# Substitutions at the interface of a minibinder with aryl-sulfate sulfotransferase

The target was an aryl-sulfate sulfotransferase from Phyllobacteriaceae.

Target sequence: MNGPAGPAPQSGSPQSGSIVRKRSISIRGHATSFSLEDAFFEIVEAIARQRGISLAALVAEIDDNRDKRANLSSALRLHALEWVKSGGRIEE

Starting binder sequence: SEIERLVAELEGRGLDVETFVEAARALRRFKRPHALFKGMVDQVRDQSGVEITPEITARFERLFELLQAEQ

Structure prediction before any mutation:
Amino acid sequence: MNGPAGPAPQSGSPQSGSIVRKRSISIRGHATSFSLEDAFFEIVEAIARQRGISLAALVAEIDDNRDKRANLSSALRLHALEWVKSGGRIEE
Amino acid sequence: SEIERLVAELEGRGLDVETFVEAARALRRFKRPHALFKGMVDQVRDQSGVEITPEITARFERLFELLQAEQ
Repeated sequence: MNGPAGPAPQSGSPQSGSIVRKRSISIRGHATSFSLEDAFFEIVEAIARQRGISLAALVAEIDDNRDKRANLSSALRLHALEWVKSGGRIEE
Repeated sequence: SEIERLVAELEGRGLDVETFVEAARALRRFKRPHALFKGMVDQVRDQSGVEITPEITARFERLFELLQAEQ
């Protein structure tokens, strides 16, 4: 358990991006949640930025087109990995 | 090669590692490729339905290291 005035976050650590966080967004008027590592979430955000659409719009597209065997978190992760394989880059 | 051996071992356990290998190669261009490692293994589990033991994780760790150093 982190102390309230403890050390600064380790935002620069390579391992910090692997923390899985539950995230919630609104899709078509419904709260939708998924669990995704920070590093994967950054990729999903980068894809939305590159396409000029909102994060919610991208997630809705992926949710609409996902393989029935994959839950939303897995579909988002797969989409991120496919984008990376095709030459996608994060501007950092 | 060791990469081919590790791939064959993992596939022999019912794991589909093609996406892992291709993604790991592409991640050489990223600042923090290791941050995606656990999620990549989780994706293999989700696609294959096979339990990921610590032994299997160690195989993926070695494979990932080799793919990062490839060239």

Binding was never measured; all structures and outcomes described here were computed predictions.

## Helices 2 and 3 and their connecting loop

The first mutant changed binder helix 3: G to H at position 39, Q to E at 43 and D to L at 46. The G39 backbone had hydrogen-bonded to target E37, Q43 had rested against target R77, L78 and L81, and D46 had formed a hydrogen bond to target S74 and a salt bridge to target R77. In this mutant, predicted binding was far weaker than in the starting design. No reliable pose emerged, perhaps because of crowding at position 39 or the loss of polar contacts at 46.

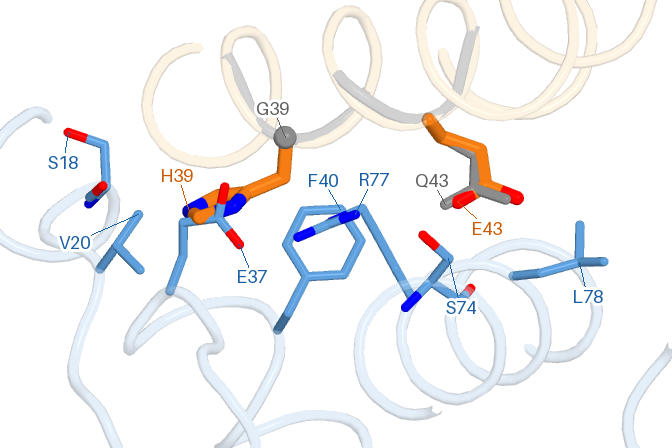
G to H at position 39 and Q to E at 43, overlaid on the earlier pose, with old side chains gray, new ones orange, and target residues including E37, R77 and L78 blue. Here and below, any dashes link polar atoms that lie close in one sampled model; the discussion ignores those that don't recur across predictions.

The next mutant combined A to R at position 26, D to P at 42 and T to V at 57. A26 had touched target V84, D42 had lain near the like-charged target E37, and T57 in helix 4 had made no lasting contact. The predicted outcome was a large loss of affinity. The binder could not be placed with confidence; proline may have distorted helix 3, although its effect was not isolated.

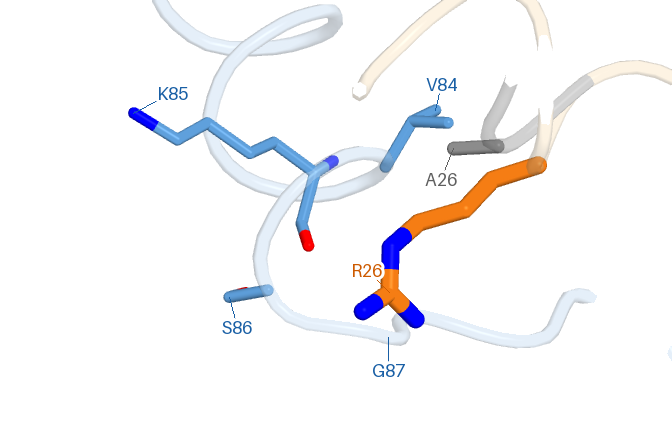
A to R at position 26, beside target V84, K85, S86 and G87.

L to W at position 27 was paired with D to Q at 46. L27 had contacted target V84, and D46 target S74 and R77. Introduced into the running best, the pair produced a loss in predicted binding. W27 lay against target I43, which binder F30 no longer touched, while Q46 kept the hydrogen bond but lost the salt bridge. Either competition between the rings or the missing charge could have been responsible.

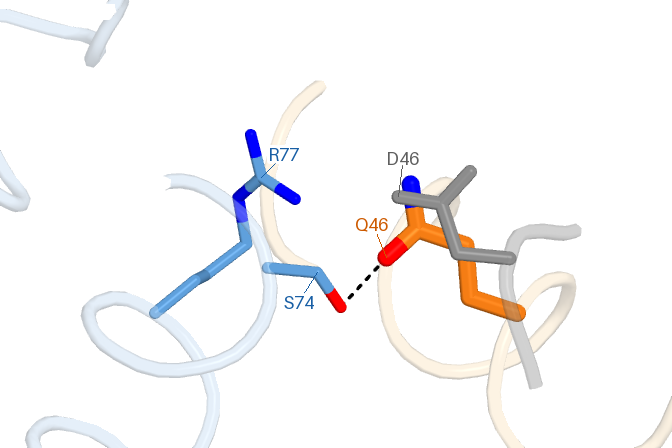
D to Q at position 46, with target S74 and R77.

Another mutant carried R to V at position 32, G to D at 39 and Q to G at 43. From the binder's loop, R32 had hydrogen-bonded to target S13 and S16 and paired with target E42; G39 had met target E37, and Q43 the target helix around L78. Together, the substitutions left predicted affinity severely compromised. No dependable pose was found. An acid beside target E37 and a flexible glycine within helix 3 were both plausible liabilities.

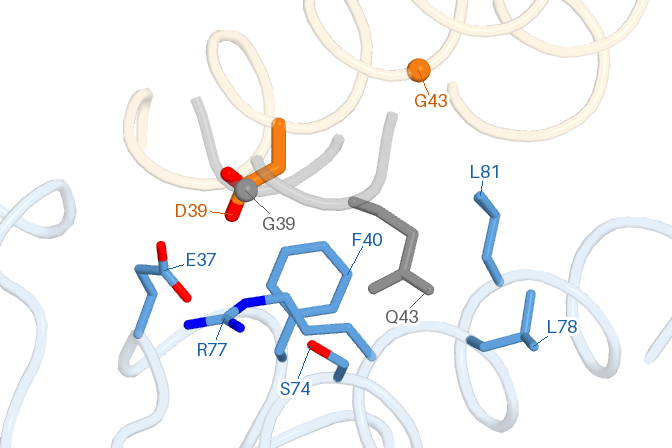
G to D at position 39 and Q to G at 43, facing target E37, F40, R77, L78 and L81.

R to M at position 32 then accompanied L to R at 36. R32 had supplied the loop's polar contacts, and L36 had nestled against target A39, F40 and I43. What followed was a steep decline in predicted binding. The binder's placement became uncertain, possibly because a charged arginine was costly to bury in that hydrophobic patch.

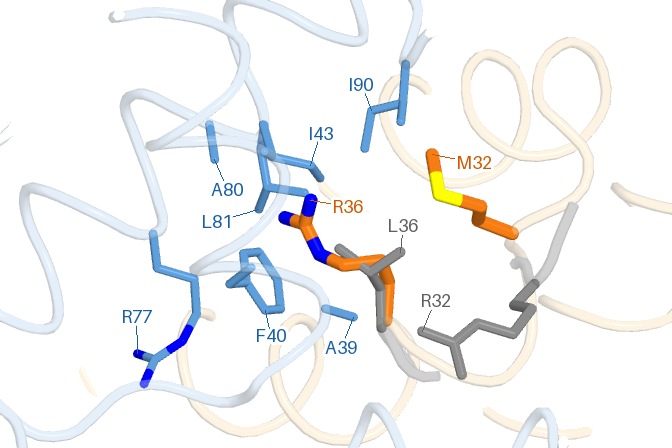
L to R at position 36 and R to M at 32, overlaid on the earlier pose, with target residues including A39, F40 and I43.

The following mutant joined R to M at position 29, F to V at 30 and D to S at 46. R29 had touched target R89 and the backbone of target V84, F30 had covered target I43, V84 and I90, and D46 had engaged target S74 and R77. With these changes, predicted affinity fell sharply. No convincing pose remained. Valine may have been too small to replace the ring, but the other substitutions could also have contributed.

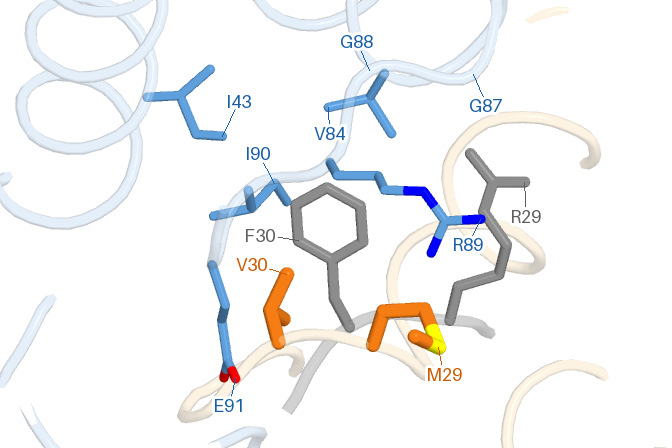
F to V at position 30 and R to M at 29, near target I43, V84, R89 and I90.

## The charged positions facing target K85 and E37

E to K at position 22 reversed the charge of a helix 2 residue that had formed a salt bridge with target K85. In this mutant, modelled binding was weaker than in the running best. K22 still touched target K85, so the likely cause was the exchange of attraction for repulsion.

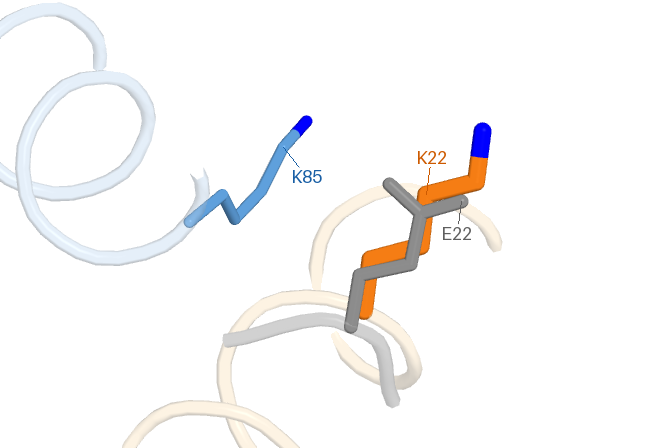
E to K at position 22, opposite target K85.

D to A at position 42 removed the binder's acid near target E37. The predicted outcome was essentially no change in affinity, and the starting design was retained. A42 only grazed target R77, and relieving the like-charge pairing appeared insufficient by itself.

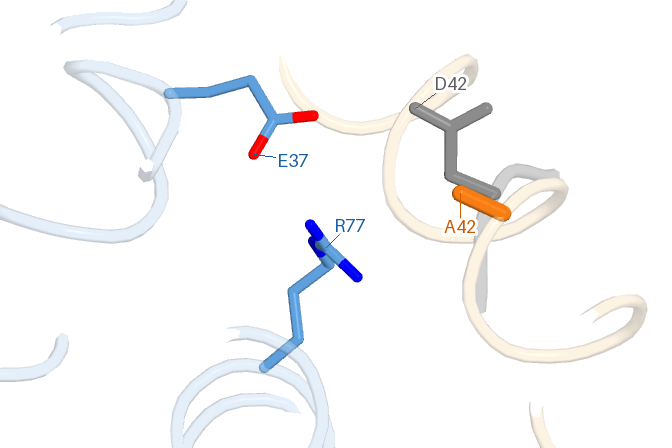
D to A at position 42, with target E37 and R77.

D to T at position 42 replaced the same acid beside target E37. Introduced into the running best, it produced a gain in predicted binding and was carried forward. T42 settled against target R77. Since alanine had also removed the charge, the benefit probably depended on threonine's fuller contact.

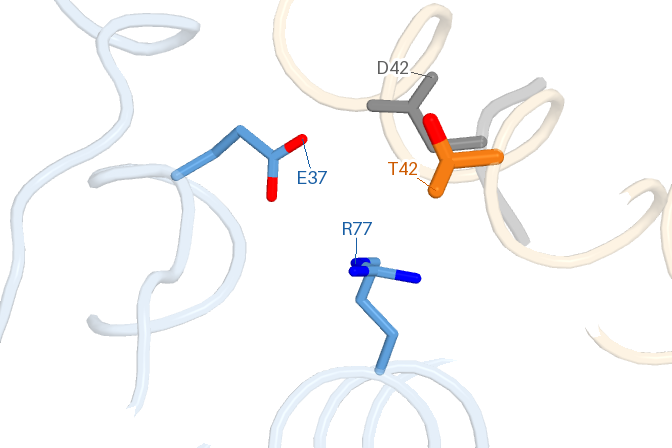
D to T at position 42, with target E37 and R77.

## The loop and its flanking helical turns

The next mutant combined H to K at position 34, T to P at 42 and T to V at 57. Of the old residues, only T42 had steadily touched the target, at R77. The combination left predicted affinity severely compromised. No trustworthy pose resulted. Disruption of helix 3 was again plausible, although proline at 42 was never separated from valine at 57.

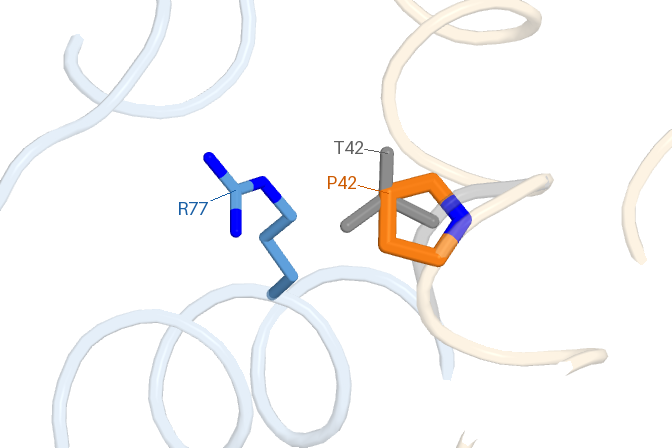
T to P at position 42, beside target R77.

R to P at position 32 was coupled with G to S at 39. In the running best, R32 now leaned on target P14, while the G39 backbone still bonded to target E37. The pair brought a large decline in predicted binding. The complex had no reliable arrangement; proline may have constrained the loop, or even serine may have crowded position 39.

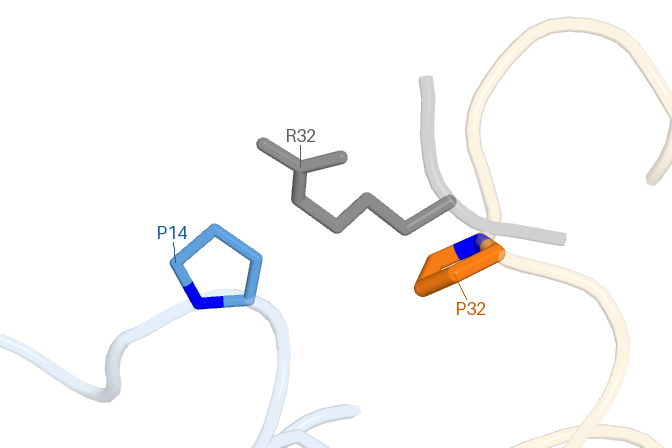
R to P at position 32, overlaid on the earlier pose, with target P14.

L to A at position 27 shortened a side chain that had rested on target V84. With this substitution, predicted affinity was roughly preserved, and the running best kept its leucine. A27 only brushed target V84, while binder L36 and M40 lost contact with target I43 and L81, respectively. The contacts did not explain why this cost so little.

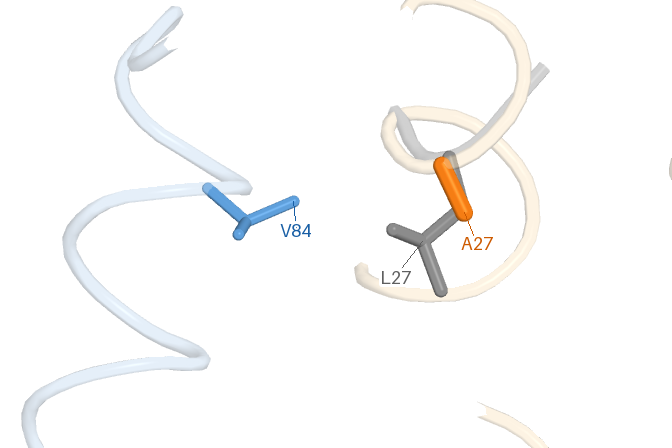
L to A at position 27, next to target V84.

E to W at position 22 and R to L at 32 replaced the binder's partners for target K85 and P14. In this mutant, predicted binding was much weaker than in the running best. No pose could be assigned securely. Losing the salt bridge probably contributed, as with lysine at 22, but the loop substitution may have added to the cost.

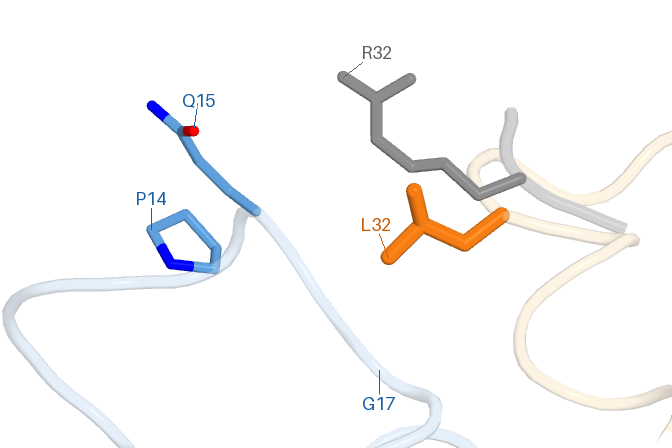
R to L at position 32, near target P14, Q15 and G17.

A to G at position 26 was made with K to P at 38. A26 had sat against target V84, and K38 had only skimmed target E37. The predicted outcome was a gain of affinity, and both substitutions entered the running best. G26 and P38 lightly touched target V84 and S18, respectively, and binder R29 gained a hydrogen bond to the backbone of target G88. The binder may have seated itself differently, though neither substitution could be credited alone.

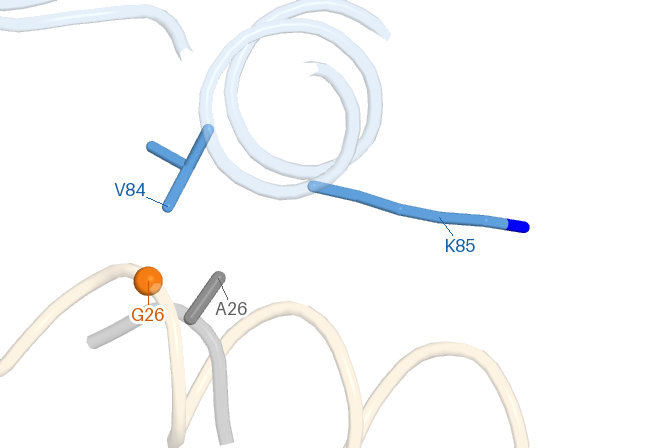
A to G at position 26, with target V84 and K85.

## The hydrophobic patch around target F40 and I43

A further mutant carried F to N at position 30, G to M at 39 and T to Y at 42. F30 had covered target I43, V84 and I90; by now G39 only brushed target E37, F40 and R77, and T42 grazed target R77. Introduced into the running best, the set produced a large loss in predicted binding. The binder lacked a credible pose, perhaps because a polar amide suited the hydrophobic surface poorly or the larger side chains obstructed helix 3.

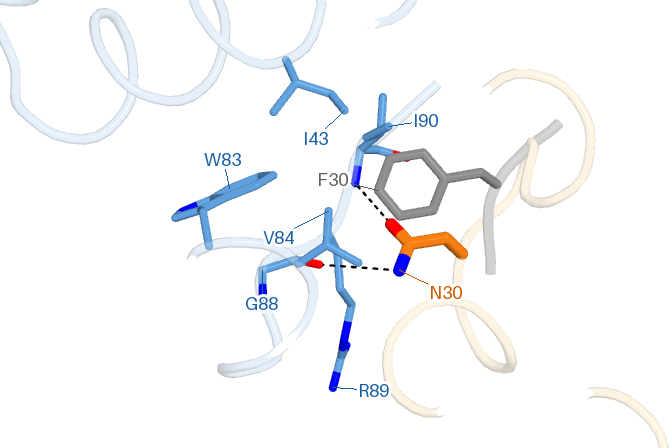
F to N at position 30, among target residues including I43, W83, V84 and I90.

R to Y at position 29 came with L to F at 36 and F to L at 60. R29 had bonded to the target backbone at V84 and G88 and lain against target G87 and the like-charged R89. L36 had contacted target A39, F40 and I43, whereas F60 in helix 4 had no steady target partner. Predicted affinity was improved, and this mutant became the running best.

Y29 rested on target R89 without the backbone hydrogen bonds, and F36 kept leucine's partners. Binder T19 gained contact with target L81, while binder Q43 and D46 lost some contact with target S74. Relief of repulsion or better filling of the patch could have explained the gain, but the contributions were not separated.

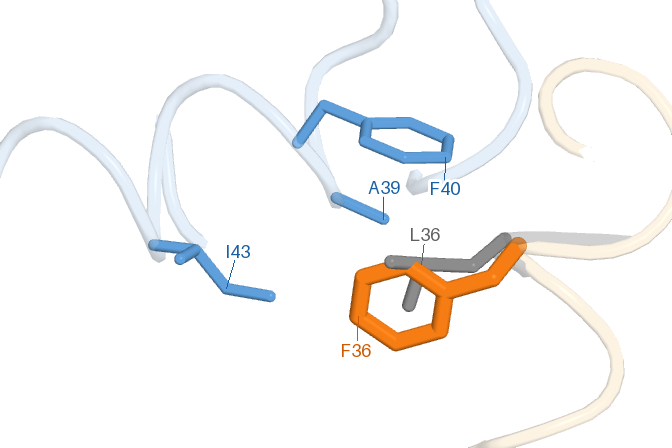
L to F at position 36, against target A39, F40 and I43.

F to I at position 36 exchanged the ring lying on target A39, F40 and I43 for a branched aliphatic group. With this substitution, predicted affinity slipped, and phenylalanine was retained. I36 touched the same residues, so the choice of partners did not explain the loss; the broader ring probably covered them better.

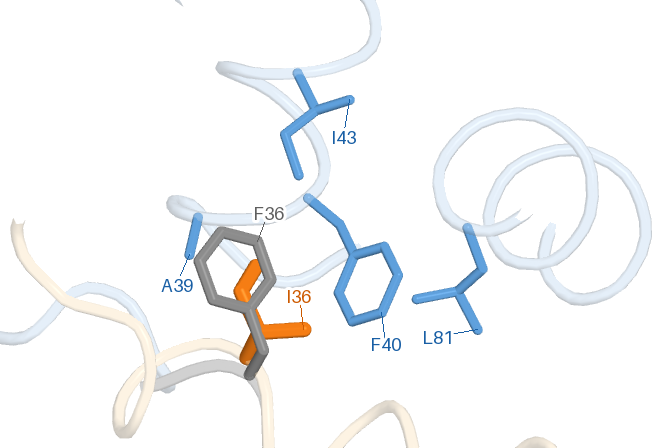
F to I at position 36, with target A39, F40, I43 and L81.

## The interface as a whole

The best design carried A to G at position 26, R to Y at 29, L to F at 36, K to P at 38, D to T at 42 and F to L at 60. It was predicted to bind far better than the starting design, with a confidently modelled interface.

Final binder sequence: SEIERLVAELEGRGLDVETFVEAARGLRYFKRPHAFFPGMVTQVRDQSGVEITPEITARLERLFELLQAEQ

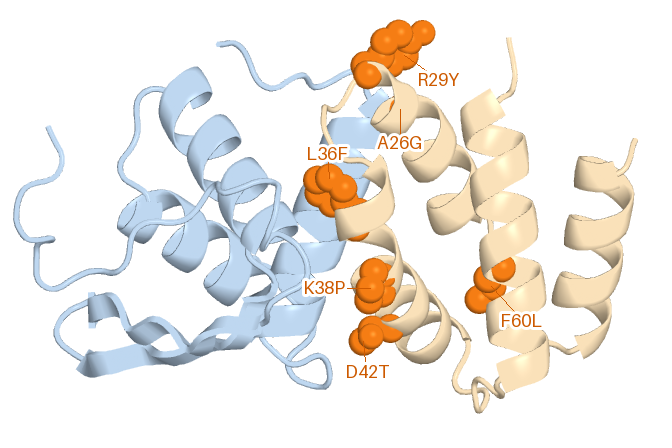
The final complex, with the target pale blue, the binder pale orange and the side chains that differ from the start as orange spheres.

The predictions favored a hydrophobic center, with binder F36 on target A39, F40 and I43, and binder F30 on target I43, W83, V84 and I90. Binder T19, A23, M40 and Q43 gathered around target L81. Single substitutions supported phenylalanine over isoleucine at 36, threonine over aspartate or alanine at 42, and glutamate over lysine at 22, although neither the T42 contact nor the E22 salt bridge persisted in the final model. Position 27 accepted leucine or alanine.

At the margins, binder Y29 met target R89, binder K31 formed a salt bridge with target E92, binder R32 and P38 touched target P14 and S18, and binder D46 hydrogen-bonded to target S74. On the less direct evidence of combined substitutions, the predictions favored keeping binder F30, R32, G39, Q43 and D46, and avoiding arginine at 26 or 36 and proline at 42.